Client: The target is a T9SS type A sorting domain-containing protein from Phaeodactylibacter, possibly just one domain of it: EPGTPPQLALFPNPARDFINFELRGARPAPDGVFRILDAQGRLLQSIPAREAPGTVVVPVQDWAAGAYVVQYLEGGQLRAAEQFLKVE
The binder is an antibody Fv, numbered sequentially along each chain, heavy (HC) then light (LC): VH: EVQLVESGGGLVQPGGSLRLSCVASGLTVDDWVMSWVRQAPGKGLEWVSAILAGEEFTYYSDSVKGRFTISRDSSMNTLYLQMDSLRVEDTAVYFCARESLLLSASSGTFRYLLDYWGQGTLVTVSS VL: QSVVTQPPSVSAAPGQKVTISCSGGSFDDDDVYVSWYQQLPGTAPKLLIYDNSERPSGIPDRFSGSKSGTSATLDITGLQTGDEADYYCGTYDESSGRWVFGGGTKLTVL

Modelled complex:
């Protein structure tokens, strides 16, 4: 498992109406979870990986402008994280 | 304003049990990673347990694993620490704390930190 | 190893500078970062420094931090009697969600 860490790809960055993300370098585990956090670490959305095969698309048009974090966890352990900027 | 208020501490004999509560205001406990950190009298800080926002993943230090259980109640906006099989070395002030992120100018990334703490509740384990 | 070590005490006169050290074997890893907390007598800890050297809003610039090699430091200049407290360094392991704190340093302002 720990040989090659998975990577999150986020696009577009900056984002305006949508943020897309996908796990690269590995397939999501059956217990995998994607989490989106605001700039203070508040959880905005939690998406089980089994419910999001391939690219995940999240509308963000109503989100405040600022920085956000997407995390990917397996069994509660952080495996990948990336940030994006939401613009007006 | 964020406030965290612990309660439920007291005197208990070895082998006994206590449940600590941390009532939050100004934040919703379900939205944040929440931790318990303890401090034995005259000693330093020791992280004890954490529970993730969203999913109910829980984490424990080796010193308490199998004996303590962290949980939360959304309707009461309260974090709990159930402590079973208590030992003299569990004697401490127990703090609840919120984990948050701050953007670091030097690294360009978000870093985890414990930014809000309660005032603590004292647990004394003594025969 | 996850042991984090601090001297038990330091002291200095008002107006002077003090340096509090913190060492750990993992600190030479660029992915490991150090935070500092102040605990005034009878109170909860308060965050002073994160990511080795960054100050959160409301912390005056007379508090500064750095990390180099296996060592991190907290510098306090212009010491005030209100700075008398215990100071803790800590690290966070993102993959396991665990925090590790040093044993604390008691600052006496004389």
């Amino acid at each position: 498992e720990p040989g090659t860490p998975p990577q999150l790809a986020l696009f577009p960055n900056p984002a305006r109406d949508f943020i897309n993300f996908e796990l690269r370098g590995a397939r999501p585990a059956p217990d995998g979870v994607f989490r989106i956090l605001d700039a203070q670490g508040r959880l905005l959305q939690s998406i089980p990986a089994r419910e999001a095969p391939g690219t995940v698309v999240v509308p963000v048009q109503d989100w405040a402008a600022g920085a956000y974090v997407v995390q990917y966890l397996e069994g509660g352990q952080l495996r990948a994280a990336e940030q994006f900027l939401k613009v007006e | 304003e964020v406030q965290l208020v612990e309660s439920g501490g007291g005197l208990v004999q070895p082998g006994g049990s206590l449940r600590l509560s941390c009532v939050a205001s100004g934040l919703t406990v379900d939205d944040w990673v929440m931790s318990w950190v303890r401090q034995a009298p005259g000693k330093g800080l020791e992280w004890v347990s954490a529970i993730l926002a969203g999913e109910e993943f829980t984490y424990y230090s080796d010193s308490v694993k199998g004996r303590f259980t962290i949980s939360r109640d959304s309707s009461m906006n309260t974090l709990y620490l159930q402590m079973d099989s208590l030992r003299v070395e569990d004697t401490a002030v127990y703090f609840c704390a919120r984990e948050s992120l701050l953007l670091s100018a030097s690294s360009g990334t978000f870093r985890y930190l414990l930014d809000y703490w309660g005032q603590g509740t004292l647990v004394t384990v003594s025969s | 190893q996850s042991v984090v070590t601090q001297p038990p005490s330091v002291s200095a006169a008002p107006g002077q500078k003090v340096t509090i050290s913190c060492s750990g074997g993992s600190f030479d890893d660029d992915d490991v970062y150090v935070s500092w907390y102040q605990q005034l007598p009878g109170t909860a800890p308060k965050l002073l420094i994160y990511d080795n050297s960054e100050r959160p809003s409301g912390i005056p610039d007379r508090f500064s931090g750095s990390k180099s090699g296996t060592s991190a430091t907290l510098d306090i200049t212009g010491l005030q009697t209100g700075d008398e407290a215990d100071y803790y360094c800590g690290t966070y392991d993102e993959s396991s969600g665990r925090w590790v704190f040093g044993g604390g340093t008691k600052l006496t302002v004389l």
All structures and binding effects here are predictions, obtained by scoring interfaces that a model generated; none is a measurement.

Client: Up, down or flat: how does HC L52I + HC F57K affect binding?

Consultant: Down, and by a large margin in the predictions, so the start remains the best design so far. Both residues sit in CDR-H2. F57 packs against the target's G75 and G76, while L52 only grazes R35, L73 and G76. With the edits, the model settles on no reliable bound arrangement, so the new contacts can't be read. One plausible reason is that lysine replaces an aromatic face with a charged chain over those glycines. The part played by L52I is unclear.

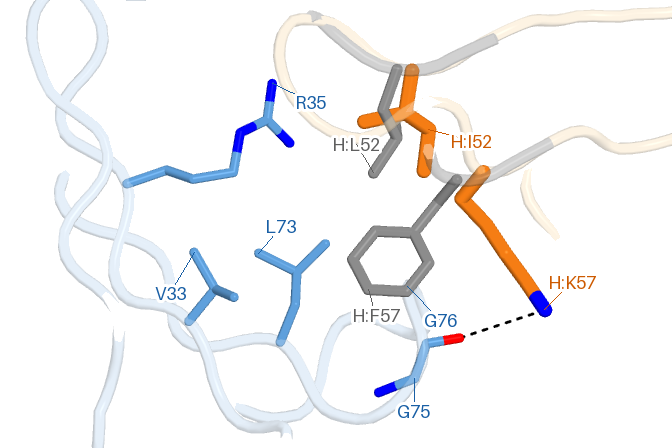
HC L52I + HC F57K beside the target's V33, R35, L73, G75 and G76, with old side chains in gray, new ones in orange and target residues in blue. Throughout, dashed lines are the polar contacts of just the one model drawn; a bond that most other predictions lack is treated as absent in the text.

Client: Hypothetically, would HC F57T + HC L101I make this binder better or worse at binding the target?

Consultant: Worse, by a plain margin in the modelling, so neither edit is kept. F57 is the same residue that covers G75 and G76. L101, in CDR-H3, packs on the target's G41 and pairs backbone to backbone with Q40. The variant's pose is too uncertain to show what replaces these contacts. Threonine is smaller than phenylalanine and not aromatic, which may cost cover over the glycines, but the step can't separate the two edits.

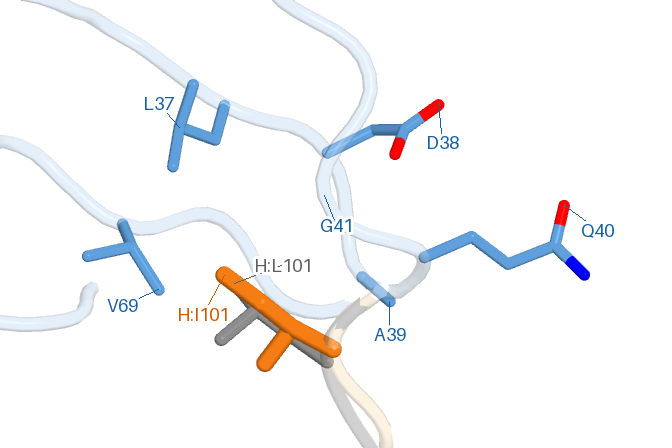
HC L101I beside the target's L37, D38, A39, Q40, G41 and V69.

Client: Suppose HC V33T + HC M34L + HC E55I are introduced together. What happens to binding?

Consultant: It is predicted to improve, plainly, and all three edits carry forward. In CDR-H1, T33 brushes the target's R35 just as V33 does, and position 34 has no steady target contact before or after. In CDR-H2, E55 packs on V33 of the target, whereas I55 only lightly touches V33 and S46. Nothing in these contacts accounts for the gain, and no single edit can claim it.

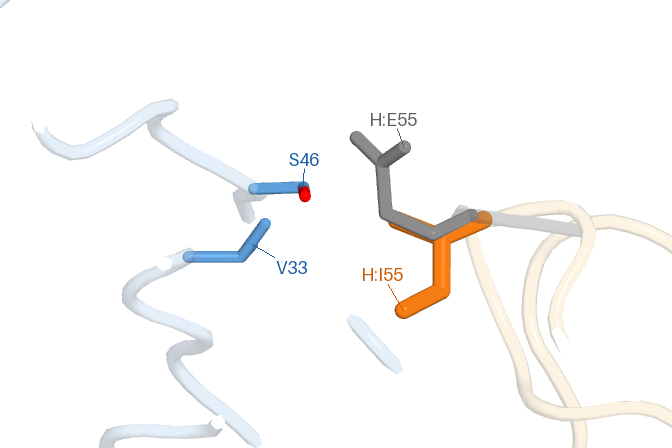
HC E55I beside the target's V33 and S46.

Client: How does HC L34M + HC S100N bind, compared with the best design so far?

Consultant: Much more weakly, according to the predictions, so L34 and S100 stay. L34 has no steady contact with the target, and S100, in CDR-H3, just grazes Q40. The modelled complex loses its definition, leaving no trustworthy view of M34 or N100. The earlier contacts are too slight to explain so large a drop, and the edits aren't tested apart.

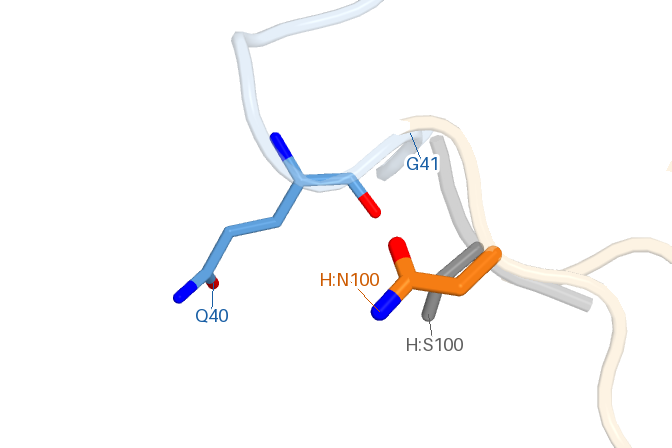
HC S100N beside the target's Q40 and G41.

Client: I'm curious whether HC D31V + HC I55V + HC L102Q leaves the target bound more firmly than the best design so far does.

Consultant: No, far less firmly by prediction, and the edits are dropped. D31, in CDR-H1, makes a salt bridge with the target's R42, packs on it, and shares a backbone-backbone H-bond with L43. I55 lightly touches V33 and S46, and L102, in CDR-H3, lightly touches A39. No dependable pose emerges for the variant. Valine has no charge to offer R42, which is a likely part of the loss, though three edits change at once.

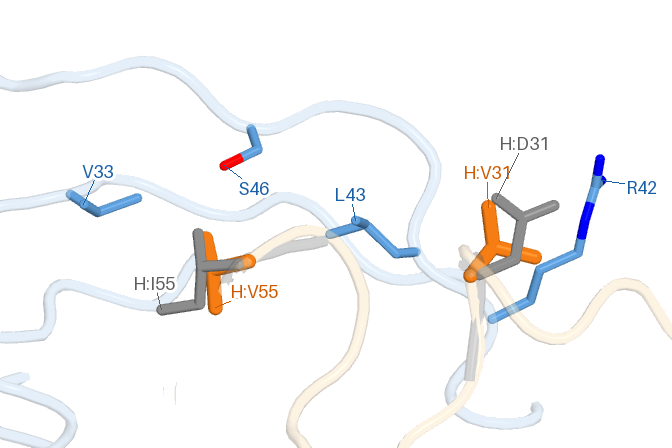
HC D31V + HC I55V, the variant laid onto the earlier design's pose, beside the target's V33, R42, L43 and S46.

Client: I'm worried LC G97N might wreck binding. Should I be?

Consultant: No, it is predicted to strengthen binding by a large margin, and N97 joins the best design so far. G97 sits in CDR-L3 without a steady target contact. In its place, the asparagine side chain H-bonds to the backbone of the target's G76. Since this is the only edit, the gain belongs to it, and the likely reason is simple: asparagine brings a polar side chain where glycine has none.

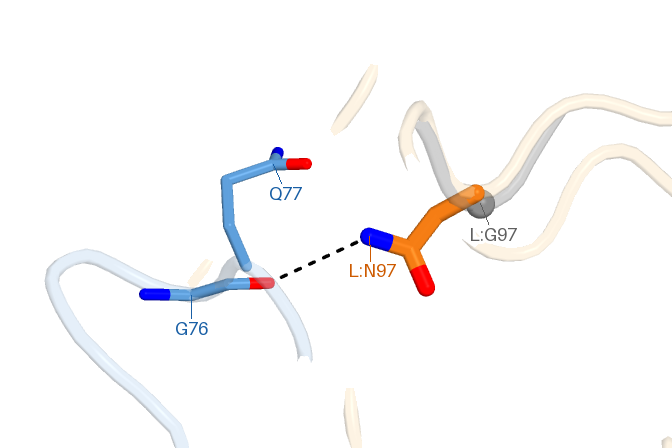
LC G97N beside the target's G76 and Q77.

Client: Up, down or flat for HC D31E + HC L103V + LC S96D?

Consultant: Down, with a large predicted loss, so none of them is kept. E31 keeps everything D31 does: the salt bridge and packing with the target's R42, and the backbone pairing with L43. In CDR-H3, L103 only brushes Q83, while V103 packs on V69 and Q83. In CDR-L3, S96 loses its light touch on Q77 on becoming D96. Elsewhere, HC L101 comes off G41, and HC F110 leaves A39 and A67 for L78 and A81. That shift may matter, but this step can't assign the loss to one edit.

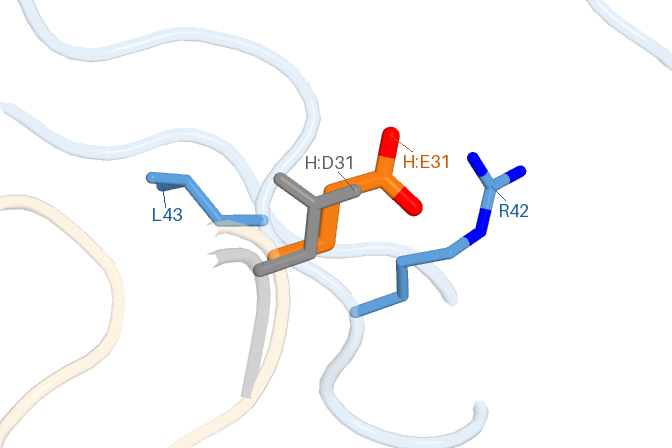
HC D31E beside the target's R42 and L43.

Client: Would HC S100Q + HC Y112H + LC S95N make the binder better or worse?

Consultant: Worse, and severely so in the computed ranking; the best design so far is unchanged. Y112, in CDR-H3, H-bonds to the target's Q71. S100 grazes Q40, and LC S95, in CDR-L3, grazes Q77. The variant yields no pose firm enough to interpret. Losing the tyrosine's H-bond is a reasonable suspect, because histidine is a smaller ring with different polar groups, but that remains a guess among three edits.

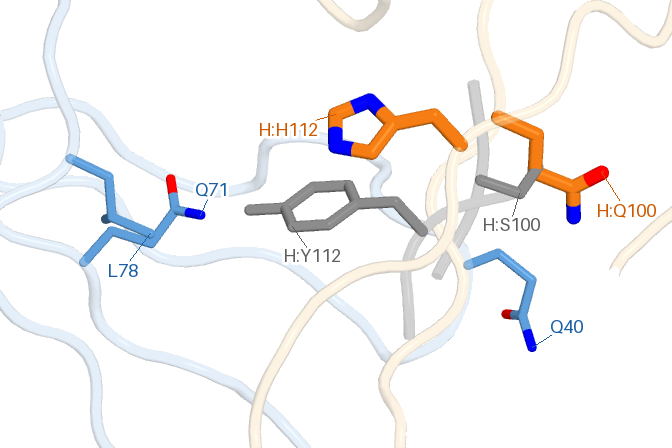
HC S100Q + HC Y112H beside the target's Q40, Q71 and L78.

Client: Suppose HC L103S + LC S95N are introduced. What happens to binding?

Consultant: It is expected to weaken greatly, so both are set aside. N95 gains a backbone H-bond to the target's Q77, and HC A53 gains one to R35. S103 lightly touches A39, V69 and Q83, where L103 touches only Q83. But HC F110 leaves A39, A67 and Q83 for Q71 and L78. Serine is smaller and more polar than leucine, so it may support this greasy region poorly. New H-bonds evidently don't guarantee a better prediction.

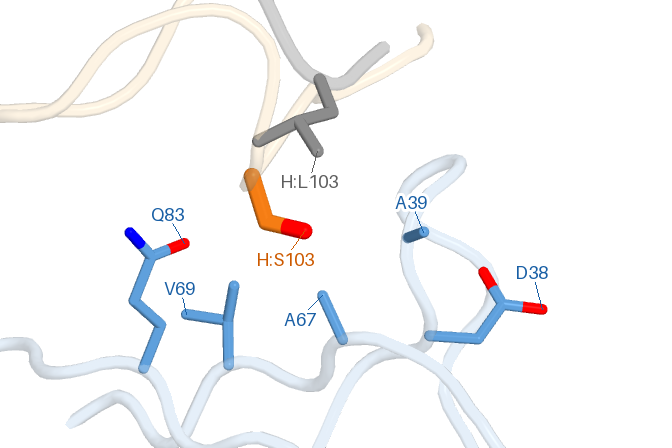
HC L103S, with the old binder laid onto the new pose, beside the target's D38, A39, A67, V69 and Q83.

Client: How does HC L102F bind, compared with the best design so far?

Consultant: About equally well, the predictions say, so L102 is retained. L102 lightly touches the target's A39, and F102 has no steady contact. Neighbouring HC L101 gains packing on Q40, while LC N97 loses its H-bond to the backbone of G76. The slight role of position 102 fits a flat result, since an added aromatic ring finds nothing steady to cover.

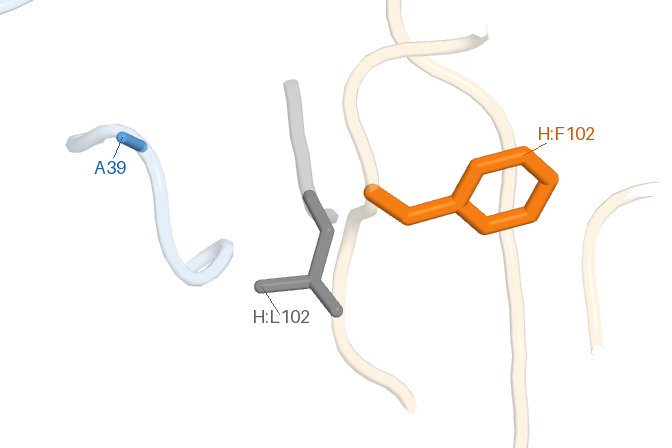
HC L102F beside the target's A39.

Client: Does HC D31E + HC I55E leave the target bound more firmly than the best design so far does?

Consultant: Yes, plainly more firmly in the predictions, and both edits carry forward. E31 preserves the salt bridge and packing with the target's R42 and the backbone pairing with L43. I55 packs on V33; E55 does too and adds an H-bond to S46. HC A53 also gains a backbone H-bond to R35, though LC N97 loses its H-bond to G76. Glutamate's polar end, which isoleucine lacks, may help at S46, but the edits share the credit.

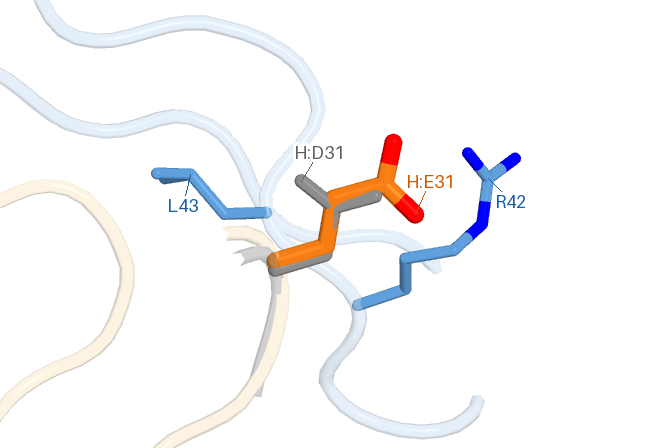
HC D31E beside the target's R42 and L43.

Client: I'm worried HC G54W + HC T109N + HC Y112H might wreck binding. Should I be?

Consultant: Yes, a large loss is predicted, and the best design so far stands. G54, in CDR-H2, lightly touches the target's L43; T109, in CDR-H3, lightly touches Q83; Y112 H-bonds to Q71. The model gives no convincing placement for the replacements. Tryptophan is far bulkier than glycine and may not fit so close to L43, while Y112H again puts the Q71 bond at risk. Which edit does the damage is unresolved.

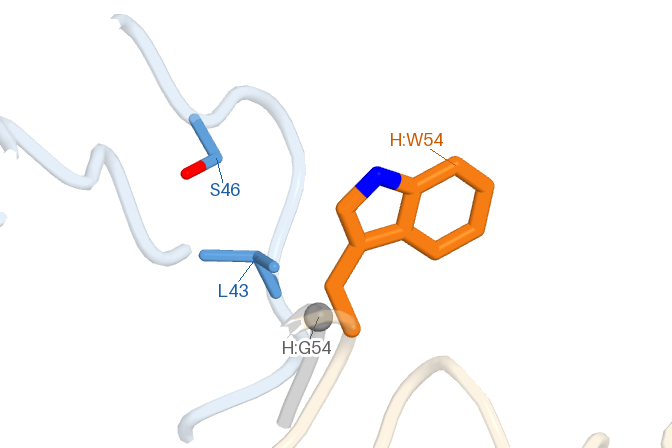
HC G54W beside the target's L43 and S46.

Client: Up, down or flat for HC L102I + LC N97G?

Consultant: Down, by a wide predicted margin, so neither is adopted. I102 keeps the light touch on the target's A39 that L102 has. N97 lightly touches G76 and Q77, and G97 has no steady contact. HC F110 also stops packing on A67. Removing asparagine's polar side chain is the likelier cause, given the gain when G97N is made alone, but this pairing doesn't prove it.

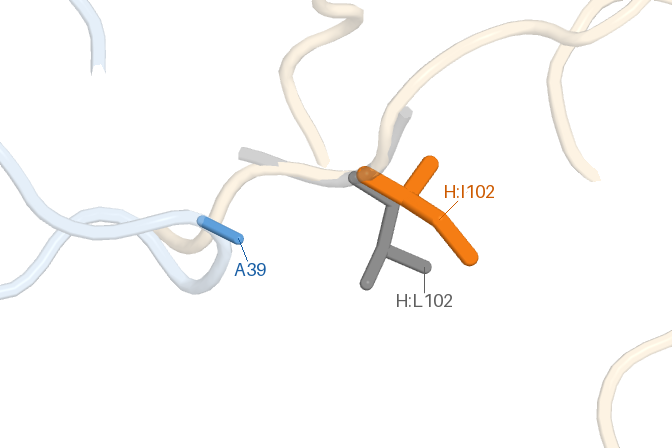
HC L102I beside the target's A39.

Client: Would HC W32E + HC L52Y + HC L101W make the binder better or worse?

Consultant: Worse, and heavily so by prediction; all three are rejected. W32, in CDR-H1, packs across the target's Q40, G41 and R42. L52 packs on R35 and L73, and L101 packs on L37 and G41 while pairing with the backbone of Q40. No reliable interface is modelled once they change. Glutamate lacks tryptophan's broad aromatic surface, which may be one cost, but the blame can't be divided.

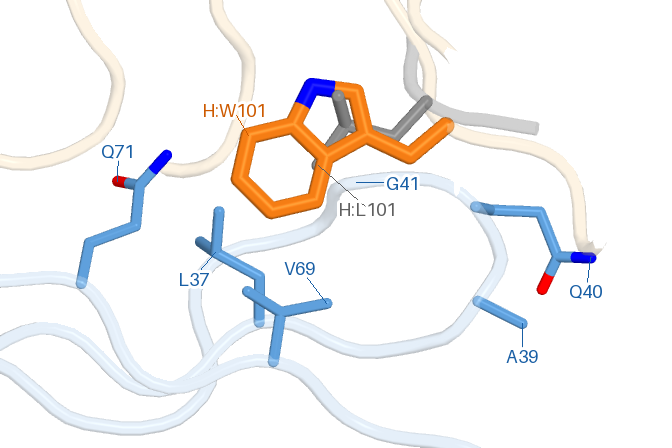
HC L101W beside the target's L37, A39, Q40, G41, V69 and Q71.

Client: Suppose HC E31W + HC S100Y are introduced. What happens to binding?

Consultant: It probably weakens a great deal, on the computed evidence, so E31 and S100 remain. E31 holds the target's R42 by salt bridge and packing and pairs with L43 through the backbone; S100 only grazes Q40. The variant's own contacts are too uncertain to describe. Tryptophan carries no charge to answer R42's, a likely cost, though S100Y may contribute.

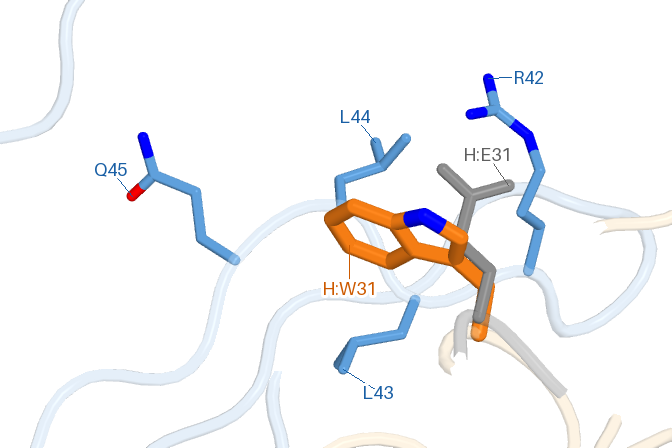
HC E31W, the variant laid onto the earlier design's pose, beside the target's R42, L43, L44 and Q45.

Client: How does HC L103V alone bind, compared with the best design so far?

Consultant: Much more weakly, in the predictions, so L103 stays. L103 lightly touches the target's Q83, while V103 packs on V69. HC F110 gives up A39, A67 and Q83 and takes on Q71, L78 and A81. Here the loss does belong to one edit. Valine is smaller than leucine, and the likely harm is indirect, through the displaced F110 rather than through position 103's own contacts.

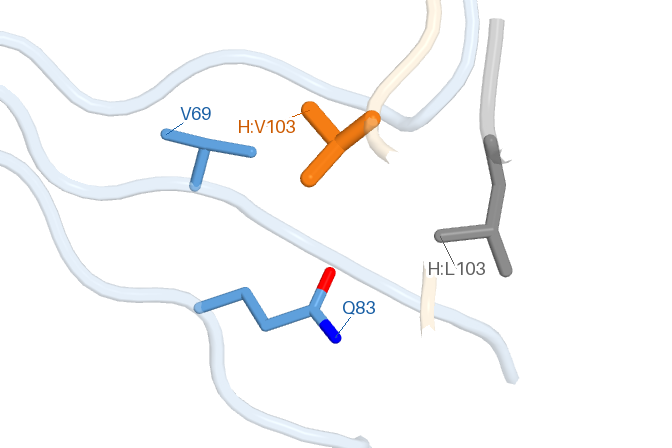
HC L103V beside the target's V69 and Q83.

Client: So which design is the best overall?

Consultant: The one carrying HC D31E + HC V33T + HC M34L + LC G97N relative to the start, with HC E55 back to its original glutamate. It is predicted to bind far better than the start: VH: EVQLVESGGGLVQPGGSLRLSCVASGLTVDEWTLSWVRQAPGKGLEWVSAILAGEEFTYYSDSVKGRFTISRDSSMNTLYLQMDSLRVEDTAVYFCARESLLLSASSGTFRYLLDYWGQGTLVTVSS VL: QSVVTQPPSVSAAPGQKVTISCSGGSFDDDDVYVSWYQQLPGTAPKLLIYDNSERPSGIPDRFSGSKSGTSATLDITGLQTGDEADYYCGTYDESSNRWVFGGGTKLTVL

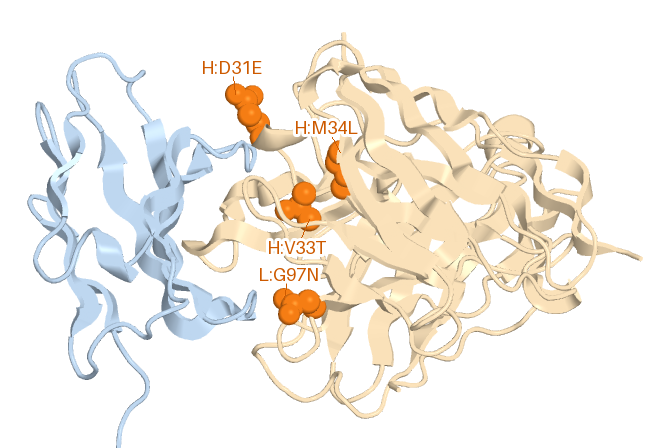
The whole final complex, target in pale blue and binder in pale orange, with the side chains that differ from the start as orange spheres.

Client: What does this target want from a binder?

Consultant: The predictions favor an acid at HC 31 facing the target's R42: aspartate and glutamate both keep the salt bridge, and the variants with valine or tryptophan there fare badly, always alongside other edits. They favor keeping aromatic W32 over Q40 to R42 and F57 over G75 and G76, again with that doubt. In CDR-H3, L103 is best left alone, since valine by itself is costly and every change there comes with F110 shifting off A39 and A67. Y112 is worth keeping for Q71, as both variants with histidine do poorly. L101 belongs against L37 and G41, and L52 against R35 and L73, though neither is tested singly. LC 97 wants asparagine near G76, the clearest single gain. HC 55 is less settled: isoleucine and glutamate each appear in an improving combination, but glutamate adds the H-bond to S46. HC 102 tolerates phenylalanine without benefit. What to avoid, then, is uncharged residues facing R42, lost aromatic cover, and anything that disturbs F110.